Client: How can a small protein grip a surface that mixes greasy side chains with charges and exposed backbone? My target is bacterial ribosomal RNA large subunit methyltransferase H.

Target sequence: MRVEILMVGKYTDKPYRELVDEYLGRCRGRLAVSVVHCRDEAEIRRRIENAERVVALDERGKVLDSMKFAGWISGILRSGLNKLVICLGPSAGLAADIKAAAHEKLALSSFTLNHQLALLVLAEQLYRGLSILAGEPYHKA

Starting 92-residue minibinder: GSRVVDVHDPRDLAEFRRELRAFARAQNLSEADVRVIDLLFRHAPRGARLEPRFDPERGVLALRLTYPDGSTLEAEKPARDSSAPRSLVARR

Consultant: It has to cover the greasy parts without stranding polar groups. All structures and binding outcomes here are computed, not measured.

Client: The binder's L63, on strand 2, rests against the target's F111. What would you expect from L63→F?

Consultant: Expect roughly unchanged binding. Phenylalanine also meets F111, so the larger ring apparently adds little. The starting design remains the running best.

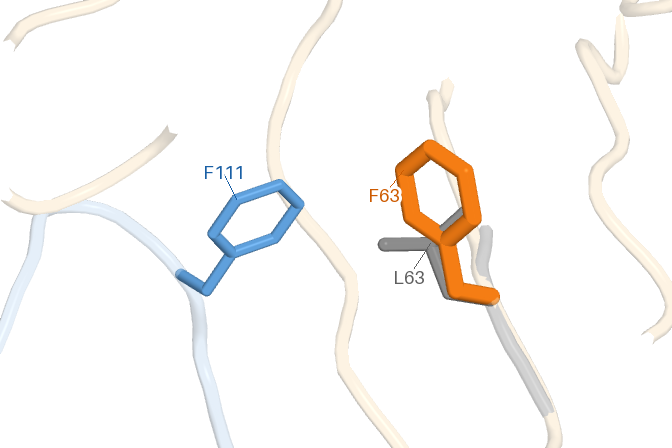
L63→F near target F111, with the old side chain gray, the new one orange and target residues blue. Dashes in these pictures mark polar contacts in a single prediction; some don't hold up in repeat predictions, and the text doesn't count them.

Client: E76, on strand 3, pairs its backbone with that of target T112. Can I order E76→R without losing binding?

Consultant: Yes, predicted binding holds steady. The backbone hydrogen bond survives, probably because it needs no particular side chain. Without a gain, the substitution isn't kept.

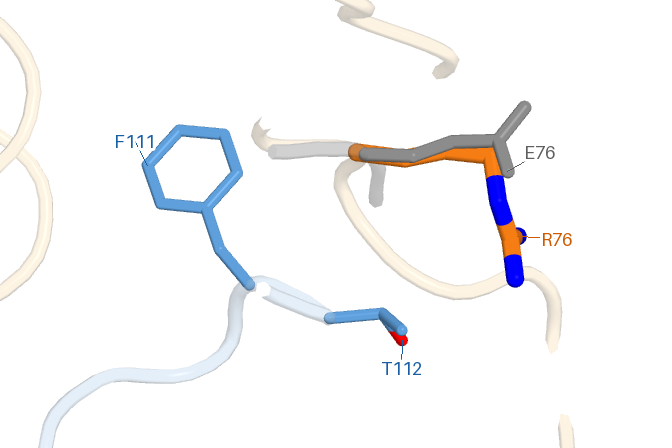
E76→R near target F111 and T112.

Client: On helix 2, D33 hydrogen-bonds to target S110 and touches F111, while R35 bonds to target S66 and Q125 and lies against R128. Does D33→T + R35→E strengthen or weaken the complex?

Consultant: It weakens it greatly in the prediction, leaving no reliable binding arrangement. Disrupted hydrogen bonds may be responsible, but this round can't separate the substitutions.

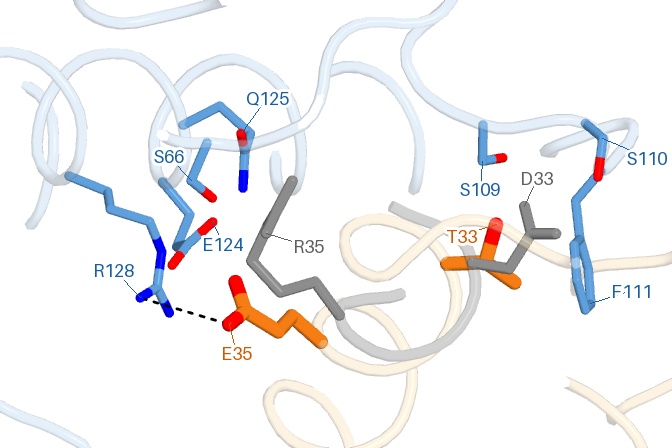
D33→T + R35→E near target S66, S110, Q125 and R128.

Client: What would you expect from R35→F alone, replacing that partner of target S66 and Q125?

Consultant: Expect weaker binding. The ring lies against target R128 but cannot make arginine's hydrogen bonds, and some strand 3 bonds to target N114 also disappear. Those losses seem to outweigh removing a positive charge beside R128.

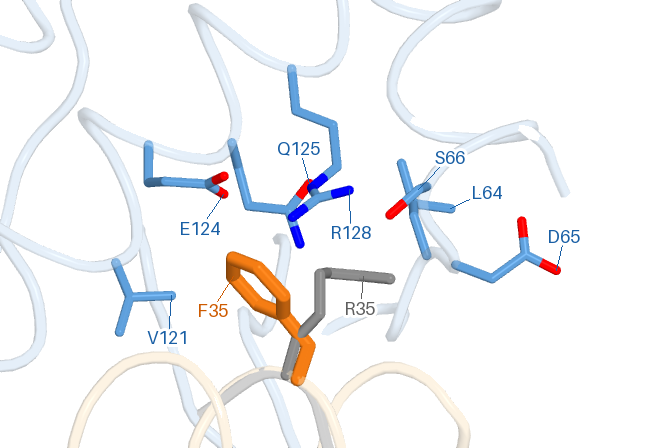
R35→F near target S66, Q125 and R128.

Client: Also on helix 2, L39 touches target L120, V121 and E124, and L40 touches target L117. Can I safely order L39→G + L40→E?

Consultant: No, predicted binding drops sharply, and no convincing complex emerges. Glycine removes a greasy side chain and can loosen a helix, while glutamate brings charge to a nonpolar patch. Either could be responsible.

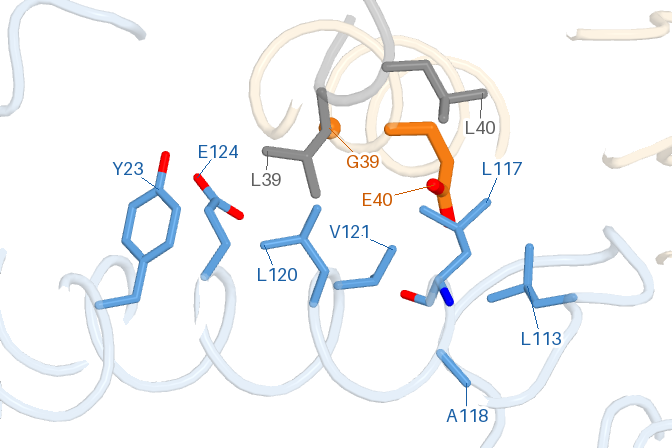
L39→G + L40→E laid onto the earlier pose, near target L117, L120 and V121.

Client: V36, on the same helix, sits against target F111 and V121. Does V36→Y strengthen or weaken the complex?

Consultant: It weakens it greatly, by prediction. Tyrosine keeps both neighbours and reaches target L113, but the binder's A32 leaves target S109. The ring probably crowds a space suited to valine, despite the extra contact.

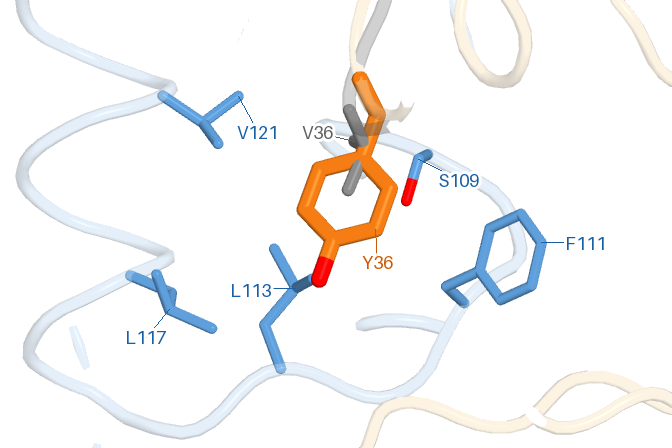
V36→Y near target F111, L113 and V121.

Client: L40 touches target L117, and E74, on strand 3, makes backbone hydrogen bonds with target N114. What would you expect from L40→R + E74→I?

Consultant: Expect much weaker binding. R40 still meets L117 and bonds to target Y16, but I74 has no lasting target contact. Charge beside a greasy patch and lost strand pairing are both plausible causes.

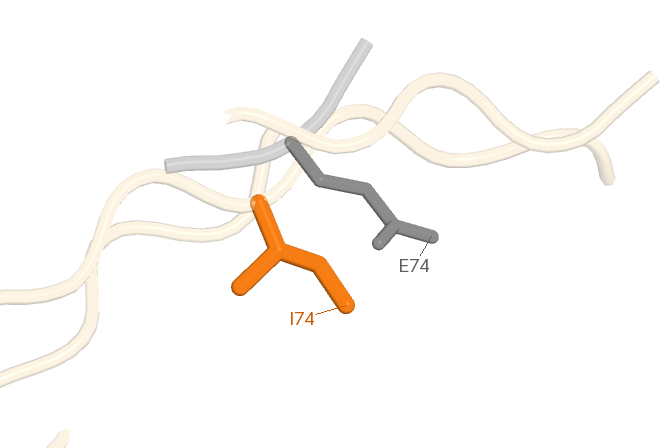
E74→I, with the old binder laid onto the new pose and no target residue close enough to draw.

Client: Neither S71, on strand 3, nor P78, in a loop, steadily touches the target. Can I order S71→L + P78→L without losing binding?

Consultant: Yes, binding is predicted to improve, and this becomes the running best. L71 settles against target D13, Y16 and Q116, while L78 still makes no lasting contact. The added packing is the likelier explanation, though the two aren't tested separately.

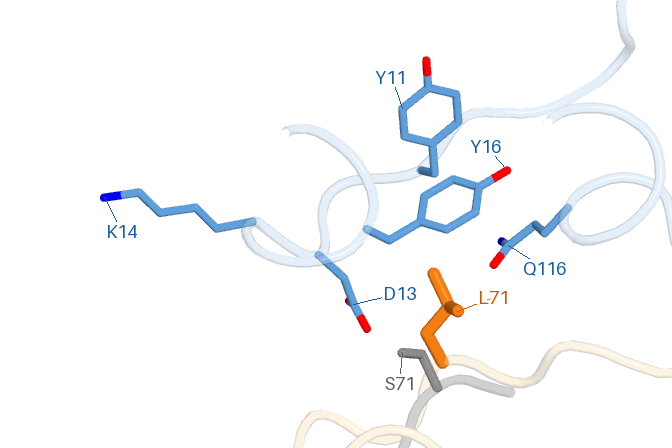
S71→L near target D13, Y16 and Q116.

Client: With L71 now against target D13, Y16 and Q116, does L71→K strengthen or weaken the complex?

Consultant: The prediction says it weakens it. Lysine only grazes D13 and loses the other two. Nonpolar packing seems more useful here than a charge opposite to the aspartate's.

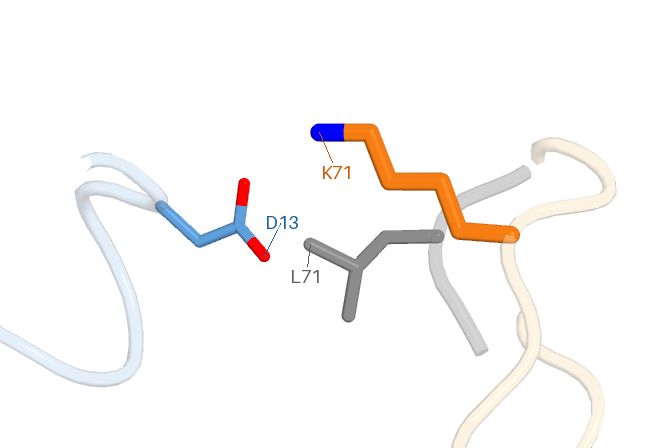
L71→K near target D13, with the old binder laid onto the new pose.

Client: A75, on strand 3, touches target F111. What would you expect from A75→F?

Consultant: Expect much weaker binding. The ring meets F111, but the binder shifts, pulling its L40 off target L117 and its Y67 off target P15 and Y16. There is probably too little room.

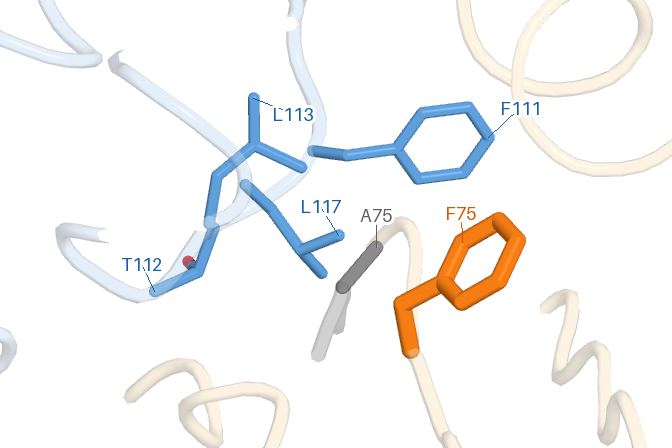
A75→F near target F111, L113 and L117.

Client: In the running best, helix 2's E31 touches target D65 and hydrogen-bonds to S66, while L40 meets target L117. Can I safely order E31→Q + L40→F?

Consultant: No, predicted binding drops. Q31 loses the hydrogen bond and only brushes D65. F40 keeps L117, but the binder's L39 leaves target Y23. The lost bond or the added bulk could explain it.

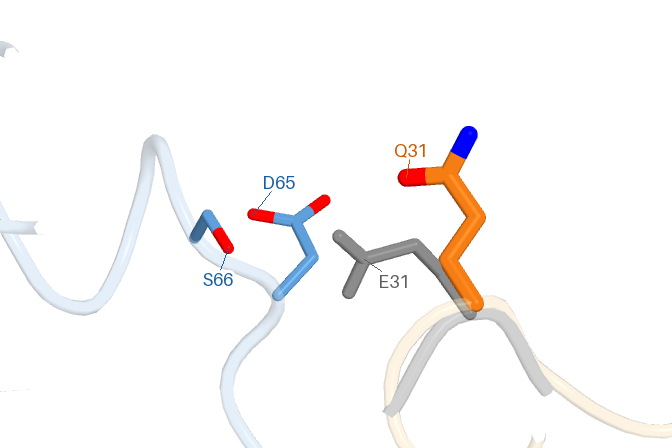
E31→Q near target D65 and S66.

Client: D33 bonds to both the backbone and side chain of target S110. Does D33→Q strengthen or weaken the complex?

Consultant: It weakens it severely in the model, with no dependable placement of the binder. Longer, neutral glutamine presumably cannot reproduce aspartate's fit against that loop.

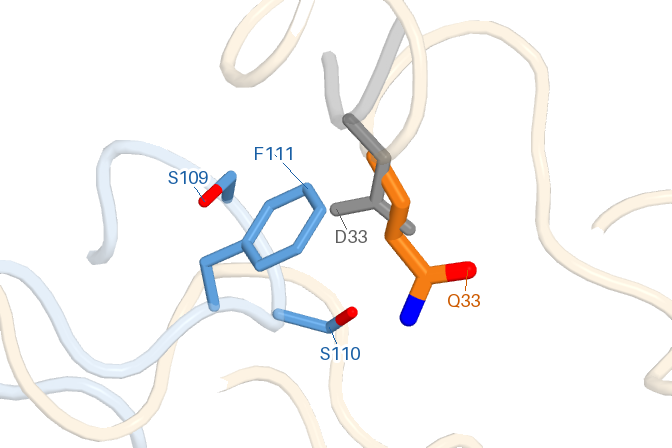
D33→Q laid onto the earlier pose, near target S109, S110 and F111.

Client: What would you expect from A75→R, replacing the methyl against target F111?

Consultant: Expect much weaker binding. Arginine finds no stable contact, and the binder moves, taking its L61 off F111. Since aromatic and charged replacements both displace the binder, size is the likely problem.

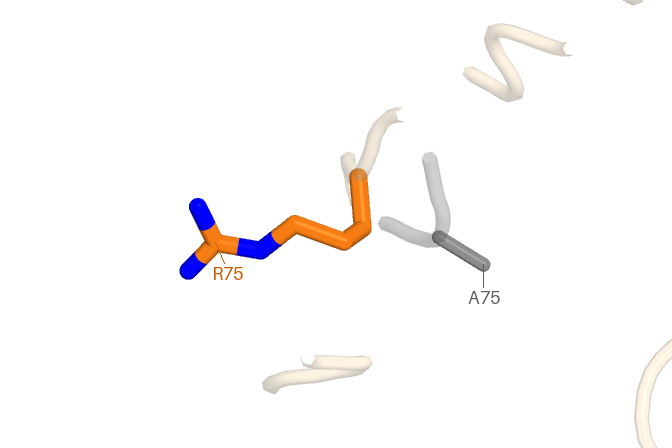
A75→R, with the old binder laid onto the new pose and no target residue near enough to show.

Client: Can I order V36→E, at the valine touching target F111 and V121, without losing binding?

Consultant: No, binding is predicted to drop. The binder shifts, and glutamate trades both neighbours for a hydrogen bond to target S109. A carboxylate appears poorly suited to this greasy spot.

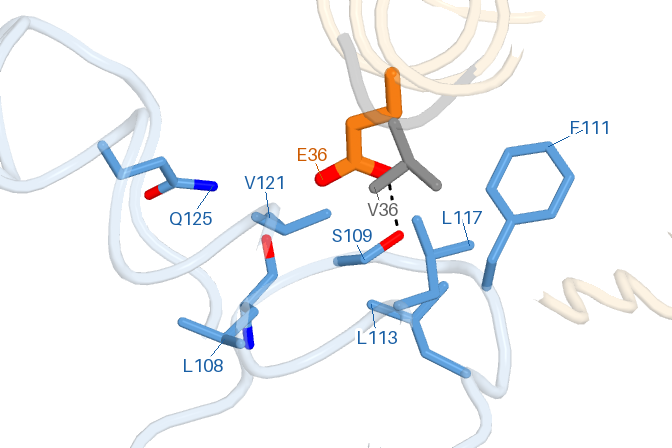
V36→E near target S109, F111 and V121.

Client: Does L71→F, at the leucine against target D13, Y16 and Q116, strengthen or weaken the complex?

Consultant: It does neither appreciably, by prediction. Phenylalanine touches the same residues, suggesting that either large nonpolar side chain serves. Leucine stays.

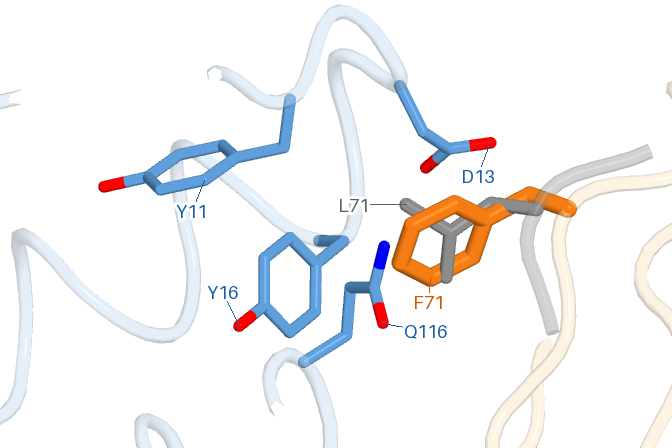
L71→F near target D13, Y16 and Q116.

Client: What would you expect from E76→Q, where the backbone pairs with target T112?

Consultant: Expect stronger binding, and this becomes the running best. The same backbone bond remains and no new contact appears, so the contacts don't explain the gain. Arginine also removes the negative charge without helping, so that alone is no explanation either.

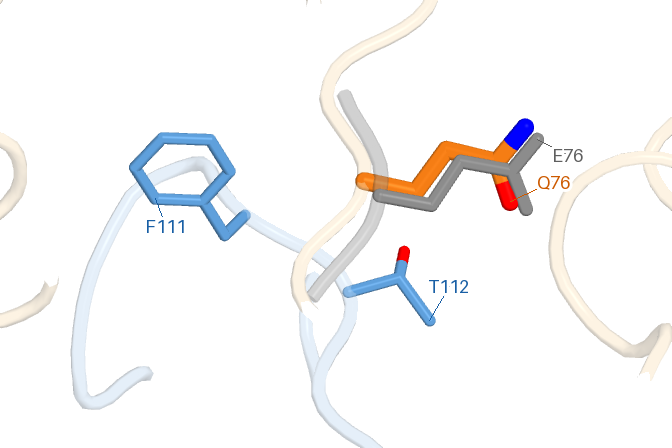
E76→Q near target F111 and T112.

Client: Can I safely order D33→S, at the aspartate that bonds to target S110 and touches F111?

Consultant: No, predicted binding drops. Serine keeps those contacts, but the binder's K77 loses its hydrogen bond to S110. Aspartate may accept hydrogen bonds more strongly or help position the lysine.

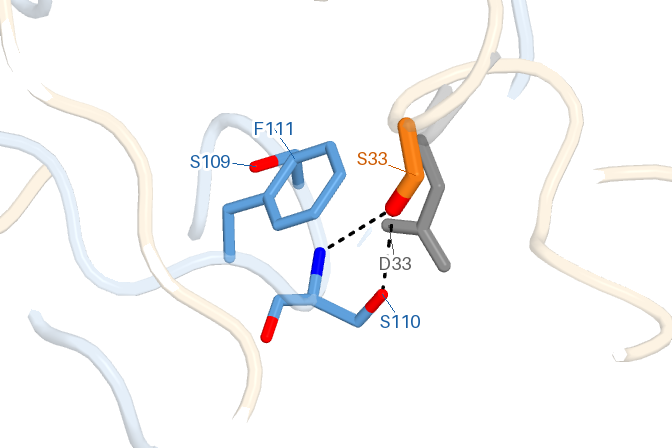
D33→S near target S109, S110 and F111.

Client: E74 lies against target N114 and bonds to it through its backbone. Does E74→A strengthen or weaken the complex?

Consultant: It does neither in the prediction, and isn't kept. Alanine preserves those contacts, so the glutamate side chain seems dispensable. That casts suspicion on L40→R in the earlier pair, although isoleucine may behave differently from alanine.

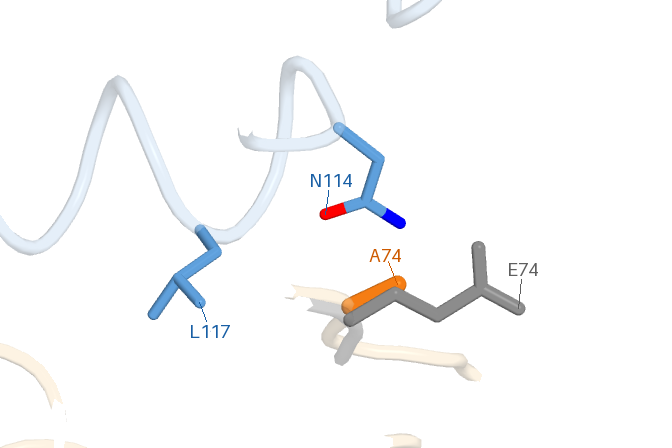
E74→A near target N114 and L117.

Client: Which design is best overall?

Consultant: The one carrying S71→L + E76→Q + P78→L. It is predicted to bind far better than the start, with a confidently modelled interface.

Final sequence: GSRVVDVHDPRDLAEFRRELRAFARAQNLSEADVRVIDLLFRHAPRGARLEPRFDPERGVLALRLTYPDGLTLEAQKLARDSSAPRSLVARR

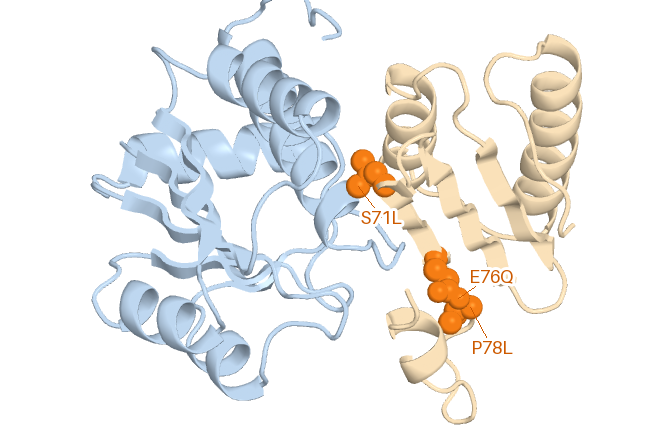
The final complex, with the target pale blue, the binder pale orange and side chains that differ from the start as orange spheres.

Client: So what does this target want from a binder?

Consultant: The predictions favor a helix and a strand together covering the target's greasy patch around F111, L117, L120 and V121. On the binder's helix, they favor compact, nonpolar V36, with leucines at 39 and 40, though those are only changed in paired substitutions. At the polar rim, they favor D33 against target S110 and R35 against target S66.

On the binder's strand, they favor backbone pairing with target T112 and N114, a tiny side chain at 75, and leucine or phenylalanine at 71 beside target Y16. Position 74 tolerates alanine, and glutamine does best of those tried at 76. Avoid bulk at 36 and 75, glutamate at 36, lysine at 71, and giving up the hydrogen bonds at 33 and 35.